# Reshaping a three-helix minibinder against a homing endonuclease domain protein

The starting design is a 67-residue, three-helix minibinder that lays its first and third helices against a largely helical face of its target, a DOD-type homing endonuclease domain-containing protein from Candidatus Taylorbacteria.

Target sequence: MSKELRRVFLRAFFNDEGSVYFIGKRRAIRGYQHDGRILNLIQRLLRRLGIRSKVDMAYNEVTITRRRNLELFEKEINFSAGVCVNGNRSNSVWKHSFEKRELLRKMLASYR

Starting binder: DRERAEGFVRFLPRMVTALSDAQGSQEAVEEARRLVERAVRGIEAAEEKVESRSADRAFAFLERLLE

Computed backbone of the complex, before any changes:
Amino acid sequence: MSKELRRVFLRAFFNDEGSVYFIGKRRAIRGYQHDGRILNLIQRLLRRLGIRSKVDMAYNEVTITRRRNLELFEKEINFSAGVCVNGNRSNSVWKHSFEKRELLRKMLASYR
Amino acid sequence: DRERAEGFVRFLPRMVTALSDAQGSQEAVEEARRLVERAVRGIEAAEEKVESRSADRAFAFLERLLE
Repeated sequence: MSKELRRVFLRAFFNDEGSVYFIGKRRAIRGYQHDGRILNLIQRLLRRLGIRSKVDMAYNEVTITRRRNLELFEKEINFSAGVCVNGNRSNSVWKHSFEKRELLRKMLASYR
Repeated sequence: DRERAEGFVRFLPRMVTALSDAQGSQEAVEEARRLVERAVRGIEAAEEKVESRSADRAFAFLERLLE
């Protein structure tokens, strides 16, 4: 039960505040939150799933890098269906074609 | 502090809604929902003086629930 609640909480956080960063060979999932207590909680919950991350309070960010961590993120948490790049913003039509989970799948495929 | 309260008000209700949708029959999830809703109402009503005790209680309960 607690493990499933941790997954649901993390998925909701990354659905709302998460982004997939994939430029060149730089691969990351980032999450933004101004409240540092929330960032620290996110990092602890990720660690309970075996996912290492880095919290940077100066940028109000938690960042997940490295192949193993990113693969575990997709397996244990992922993004929900229908959650798109800029899905929390009013900007637009072309962005509907890019689900966050599809961008993650492409990012992970690039390791091969 | 105000930025923190705004983040809390926007973020935690959405997270508790997600928990309720997934596990809505769980008493602990419903208690978390009530605590978060109470904290949000307090913050929105008081505005000037942060009702940080209600917010702190709700956050501590969520930490205990999730960890």

The middle of the interface is hydrophobic. Binder F11, M15, L19 and A22 in helix 1 cover target L5, V8, F9, A12, F13 and I38, while binder F59, L65 and L66 in helix 3 extend the patch to target L41 and L45. Around the rim, salt bridges join binder R4, R14 and D56 to target D35, D16 and R37, respectively, and binder E63 and E67 to target R44.

All structures and effects on binding here are a prediction model's judgments, not measurements. Each design makes substitutions in the template, meaning the best binder so far.

## R14->Y/L19->Q/L66->M

Predicted binding after R14->Y/L19->Q/L66->M is much weaker, and the binder cannot be placed reliably. In the template, R14 pairs with target D16, and both leucines lie against target L5 and F9. Losing a charge while disturbing two hydrophobic contacts is plausibly too much, though their shares cannot be separated.

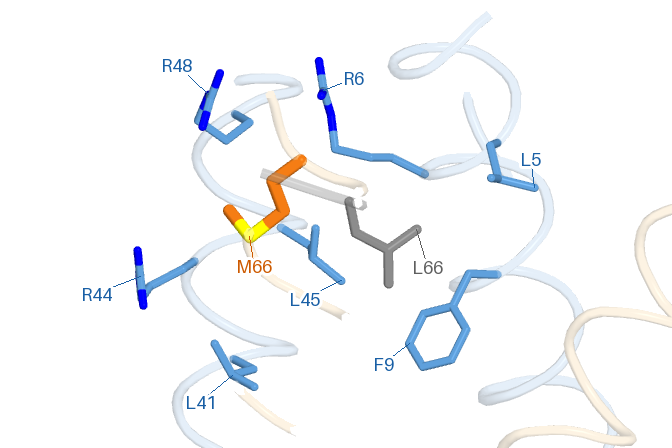
L66->M near target L5, R6, F9 and L45, with the old side chain gray, the new one orange and target residues blue. Throughout, dashed lines are the polar contacts of just the one model drawn; the text follows the consensus of the predictions, so the two can differ.

## D56->S/R57->E

By the model's reckoning, D56->S/R57->E binds more strongly than the template, and replaces it. Binder D56 gives up its salt bridge to target R37, which serine only grazes, and binder L66 loses its packing against target R6. Binder position 57 makes no lasting contact before or after. The contacts do not explain the gain.

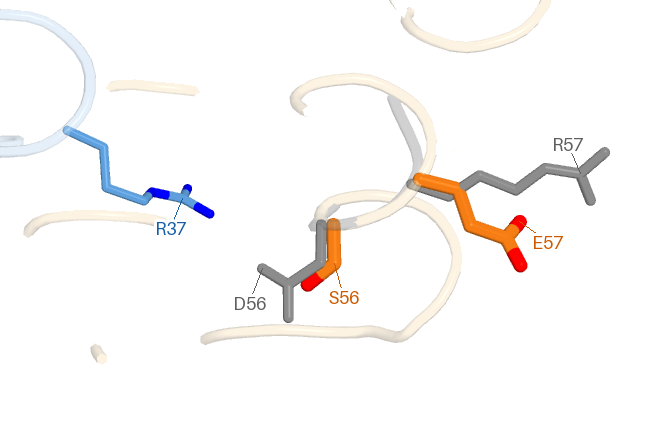
D56->S/R57->E with target R37.

## E3->I/L65->P

Modelled binding deteriorates sharply after E3->I/L65->P, leaving no dependable pose. The template's E3 rests against target H34, and its L65 against target L5. Proline lacks the amide hydrogen a helix needs, so it may unravel the end of helix 3, although the isoleucine could also contribute.

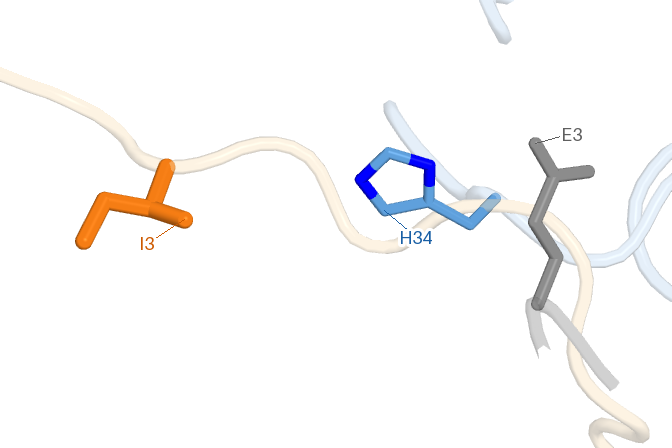
E3->I beside target H34, with the variant laid onto the template's pose.

## G7->Y/E63->D

G7->Y/E63->D badly hurts computed binding, and the arrangement of the complex becomes uncertain. Binder G7 just brushes target Q33, so there may be little room for a ring. Binder E63 lies along target L41 and pairs with target R44, a reach that aspartate, one methylene shorter, may not manage.

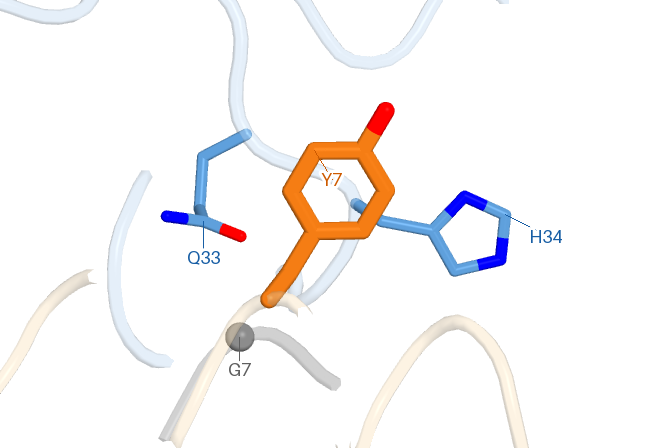
G7->Y beside target Q33 and H34.

## R14->Q/E51->I/E63->D

Binding after R14->Q/E51->I/E63->D is predicted to be far weaker, with no trustworthy placement. Binder E51 has no regular partner in this template, but R14 and E63 bridge to target D16 and R44. Neutralizing one and shortening the other could loosen both helices at once.

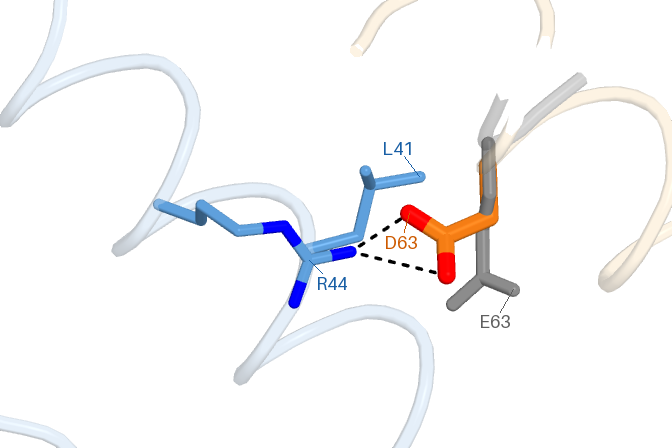
E63->D with target L41 and R44.

## L19->V/E67->R

The model rates L19->V/E67->R a much weaker binder than the template and cannot settle on a pose. Valine has less reach than binder L19 toward target L5, V8 and F9. Binder E67 makes backbone hydrogen bonds with target R6 and R48 and a salt bridge with target R44, so an arginine there would probably be repelled.

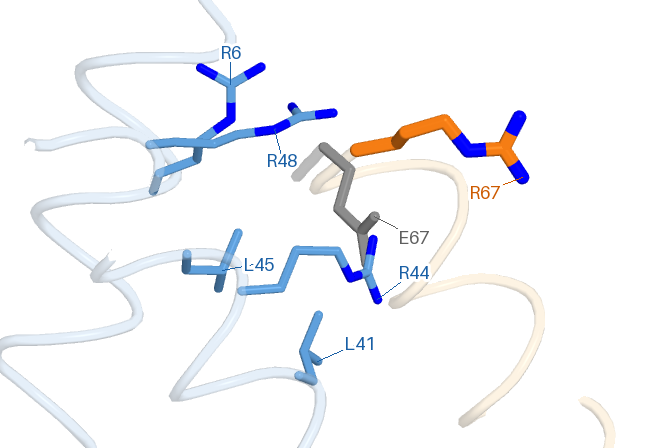
E67->R among target R6, L41, R44, L45 and R48.

## R38->E

Predicted binding improves after R38->E, which is carried forward. Neither side chain at this helix 2 position holds on to the target, but binder R14 gains a salt bridge to target E17. The benefit belongs to this single substitution and seems indirect, perhaps arising from the charge balance of the bundle.

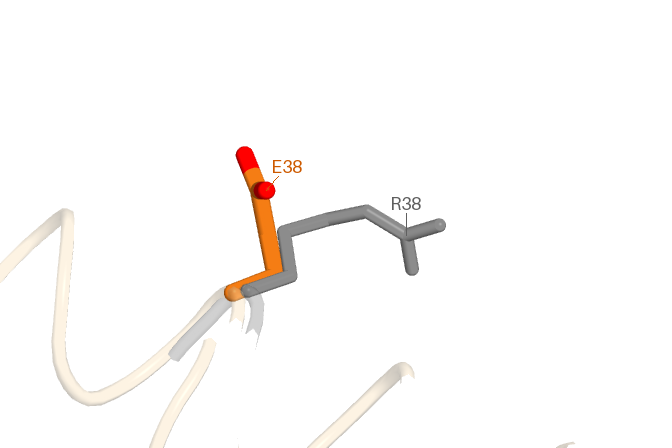
R38->E, with no target residue close enough to draw.

## I43->V/L62->I

In the calculation, I43->V/L62->I hurts binding severely. Neither binder I43 in helix 2 nor L62 in helix 3 touches the target consistently in this template, and the variant has no reliable pose, so contacts offer no explanation. The pair may disturb packing within the binder.

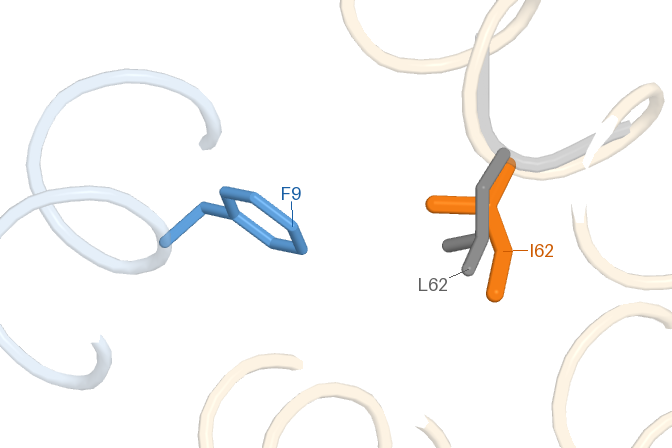
L62->I beside target F9.

## M15->Q/G24->V

Expected binding after M15->Q/G24->V is much weaker. Binder Q15 keeps methionine's contacts with target F9, A12 and F13, and V24 adds contacts with target M1 and L5. Around target R37, binder E51 loses a salt bridge present in the current template, R4 is no longer close, and V50 gains a backbone hydrogen bond. These changes do not readily explain the loss, though replacing glycine may strain the binder's loop.

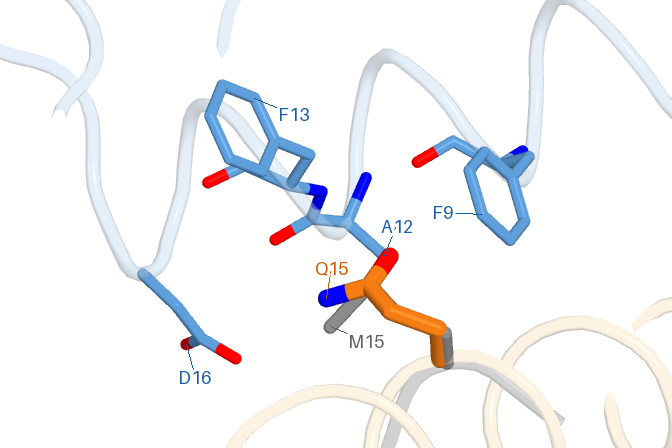
M15->Q with target F9, A12, F13 and D16.

## Q26->P

As modelled, the Q26->P variant is a far weaker binder than the template and has no well-defined position on the target. Binder Q26 only skims target M1 and L5, so lost contact seems an insufficient cause. More likely, proline constrains the loop between helices 1 and 2 unfavorably.

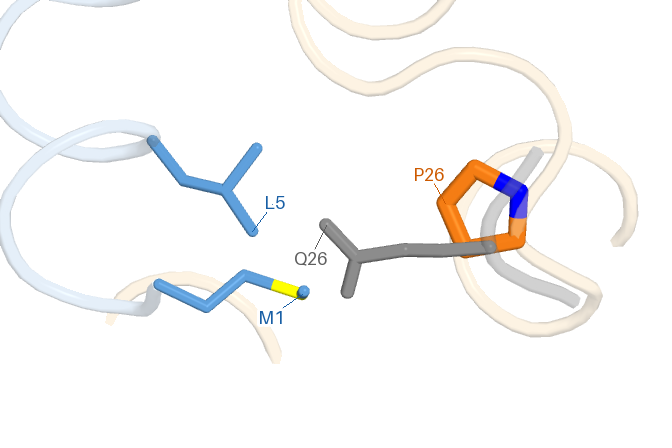
Q26->P near target M1 and L5.

## M15->Q/D21->R/G24->V

Computed binding deteriorates greatly after M15->Q/D21->R/G24->V. This repeats the earlier pair and reverses the charge at binder D21, which has no persistent target partner. The arginine brings no rescue, and this time there is no credible complex from which to read new contacts.

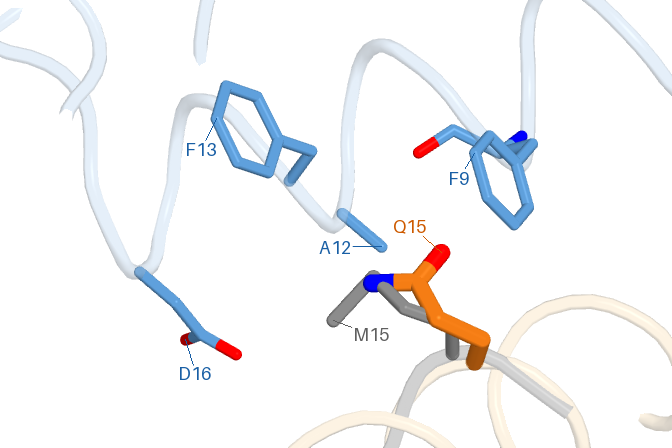
M15->Q facing target F9, A12, F13 and D16.

## Q23->G/Q26->P/E51->R

Q23->G/Q26->P/E51->R does heavy damage to predicted binding, and the pose is unresolved. It removes the side chain of binder Q23 from target L5 and turns binder E51, a partner of target R37, into a like charge. Both may matter, but the proline is already very costly alone.

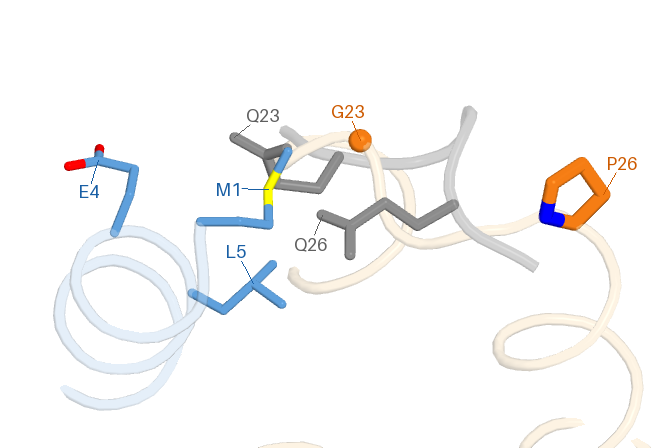
Q23->G/Q26->P near target M1, E4 and L5.

## R14->N/E51->Q/F59->G

Binding after R14->N/E51->Q/F59->G is computed to be far weaker, without a convincing pose. The binder loses charges that pair with target D16, E17 and R37, along with the ring covering target R37, I38 and L41. Glycine probably leaves a cavity and softens helix 3, though its effect is not isolated.

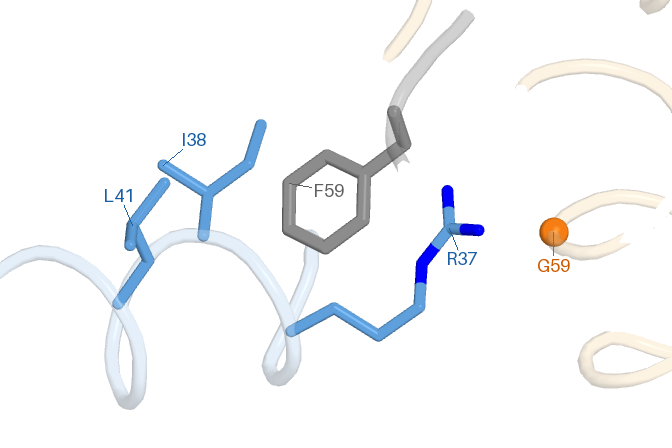
F59->G against target R37, I38 and L41, with the variant laid onto the template's pose.

## R4->Y/L12->F/E63->L

The model judges R4->Y/L12->F/E63->L a much poorer binder than the template and cannot position it with assurance. Binder R4 lies against target D35 and R37, and L12 against target I38, where aromatic rings may fit badly. Leucine at binder position 63 might still meet target L41 but cannot form the salt bridge to target R44.

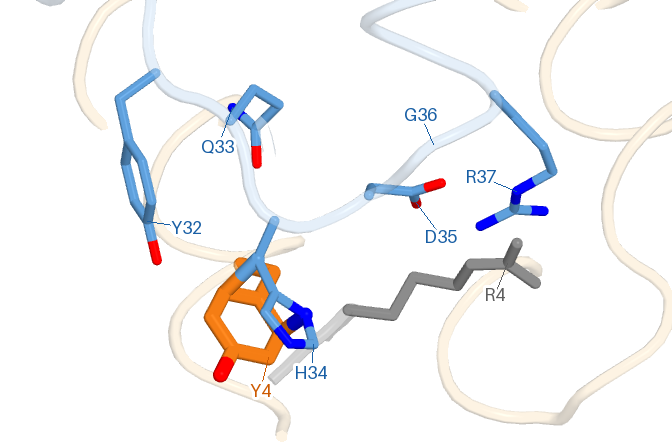
R4->Y beside the target stretch from Y32 to R37.

## F8->L/M15->Q/A46->G

Modelled binding improves after F8->L/M15->Q/A46->G, and all three enter the template. Where binder F8 only grazes target R37, L8 settles against target I38. Binder Q15 keeps target F9 but gives up A12 and F13, and G46, in a binder loop, has no regular target contact. Binder R4 also loses its packing against target D35, and E51 its bridge to target R37.

The new aliphatic contact is an attractive explanation, but it is not tested separately here. Glutamine at position 15 is evidently acceptable in this company, which shifts suspicion for its earlier losses toward G24->V.

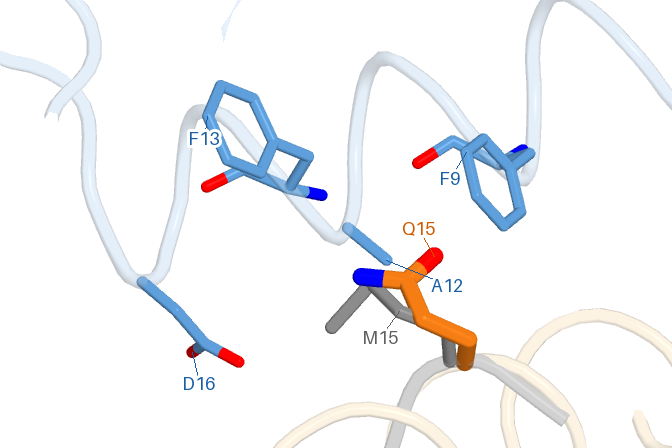
M15->Q alongside target F9, A12, F13 and D16.

## G24->V/V40->Q/L62->I

G24->V/V40->Q/L62->I hurts predicted binding. Binder position 62 now meets target F9 as either leucine or isoleucine, and position 40 stays out of the interface. Binder V24 again reaches target M1 and L5, but binder Q23 and V29 lose target L5, and Q26 loses target M1. The valine seems to gain its contacts at its neighbors' expense.

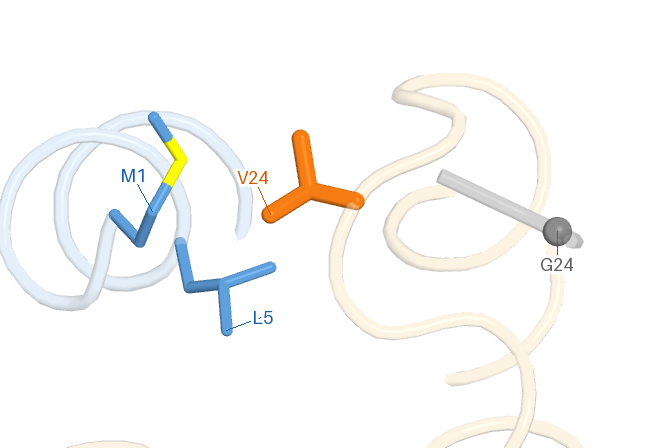
G24->V near target M1 and L5, with the old binder laid onto the new pose.

## Q15->F/A18->L

Predicted binding after Q15->F/A18->L is much weaker, and no secure placement emerges. Binder Q15 sits against target F9, while A18 lightly touches target V8 and A12. The surface is hydrophobic, but two larger side chains may wedge the closely spaced helices apart.

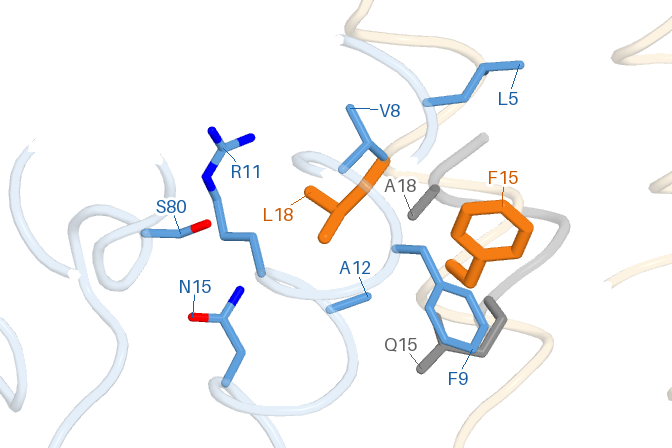
Q15->F/A18->L with target residues including V8, F9, R11 and A12.

## G42->V/E51->S/L62->I

By the model's estimate, G42->V/E51->S/L62->I is a stronger binder than the template, and takes its place. Binder I62 keeps the contact with target F9, positions 42 and 51 have no lasting partners before or after, and E67 loses its packing against target R44. The contacts do not account for the gain; replacing a glycine within helix 2 may steady the bundle.

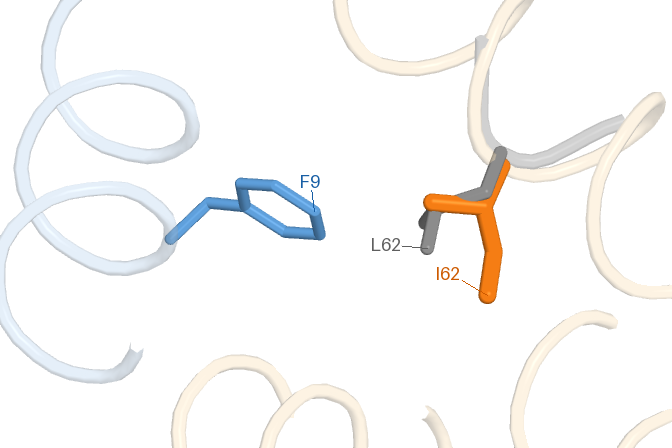
L62->I next to target F9.

## L8->N

Computed binding deteriorates steeply after L8->N. Binder position 8 trades its hydrophobic contact with target I38 for a hydrogen bond to target D35, and binder E63 gains a salt bridge to target R37. Since this substitution stands alone, it suggests that the new polar contacts cannot make up for a nonpolar side chain on target I38.

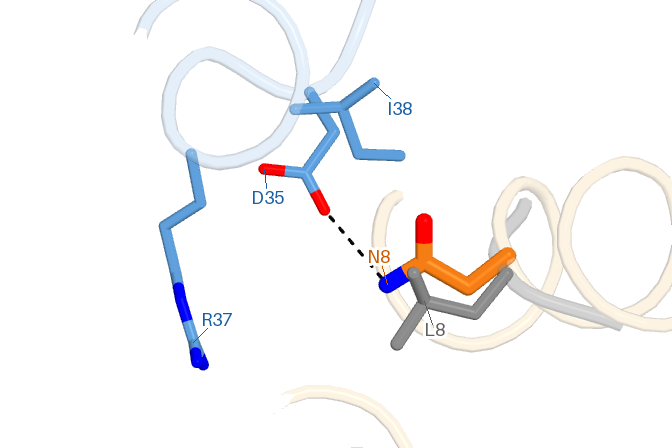
L8->N with target D35, R37 and I38.

## The final design

The best design carries D56->S/R57->E, R38->E, F8->L/M15->Q/A46->G and G42->V/E51->S/L62->I. It is predicted to bind far better than the starting design, and its interface is modelled with confidence.

Final binder: DRERAEGLVRFLPRQVTALSDAQGSQEAVEEARRLVEEAVRVIEAGEEKVSSRSASEAFAFIERLLE

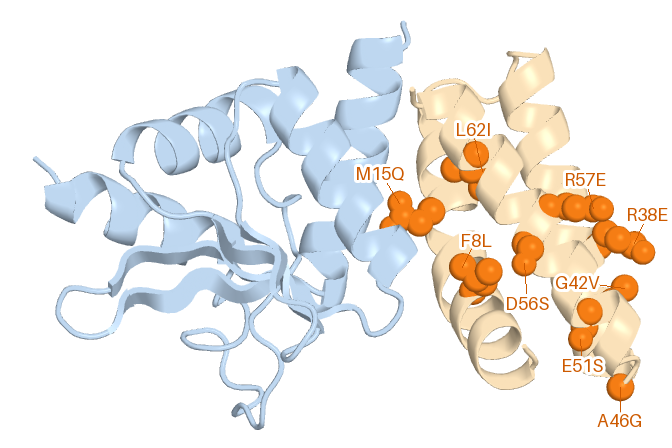
The whole final complex, with the target pale blue, the binder pale orange and side chains that differ from the start as orange spheres.

## What this target wants from a binder

The predictions favor a close-fitting hydrophobic center. In binder helix 1, L8 covers target I38, F11 spans target F9, F13 and I38, and L19 and A22 cover target L5 and V8 between them. In helix 3, aromatic F59 meets target I38 and L41, while aliphatic I62, L65 and L66 cover target L5, F9 and L45. Leucine at binder position 8 has the most direct support; the rest are inferred from retained contacts or combined substitutions. Binder position 15 accepts a flexible methionine or glutamine.

At the rim, the favored designs keep binder R4 and R14 opposite target D35 and D16, and glutamates at binder positions 63 and 67 opposite target R44. A salt bridge to target R37 appears dispensable. Positions outside the interface count too, as the predicted gain from R38->E shows.

The predictions argue against asparagine at binder position 8 and proline at 26. With less certainty, because these come in combinations, they also disfavor valine at 24, proline at 65, glycine at 59, extra bulk at 7, 15 and 18, a shorter or polar residue at 19, and shortening, neutralizing or reversing the retained rim charges.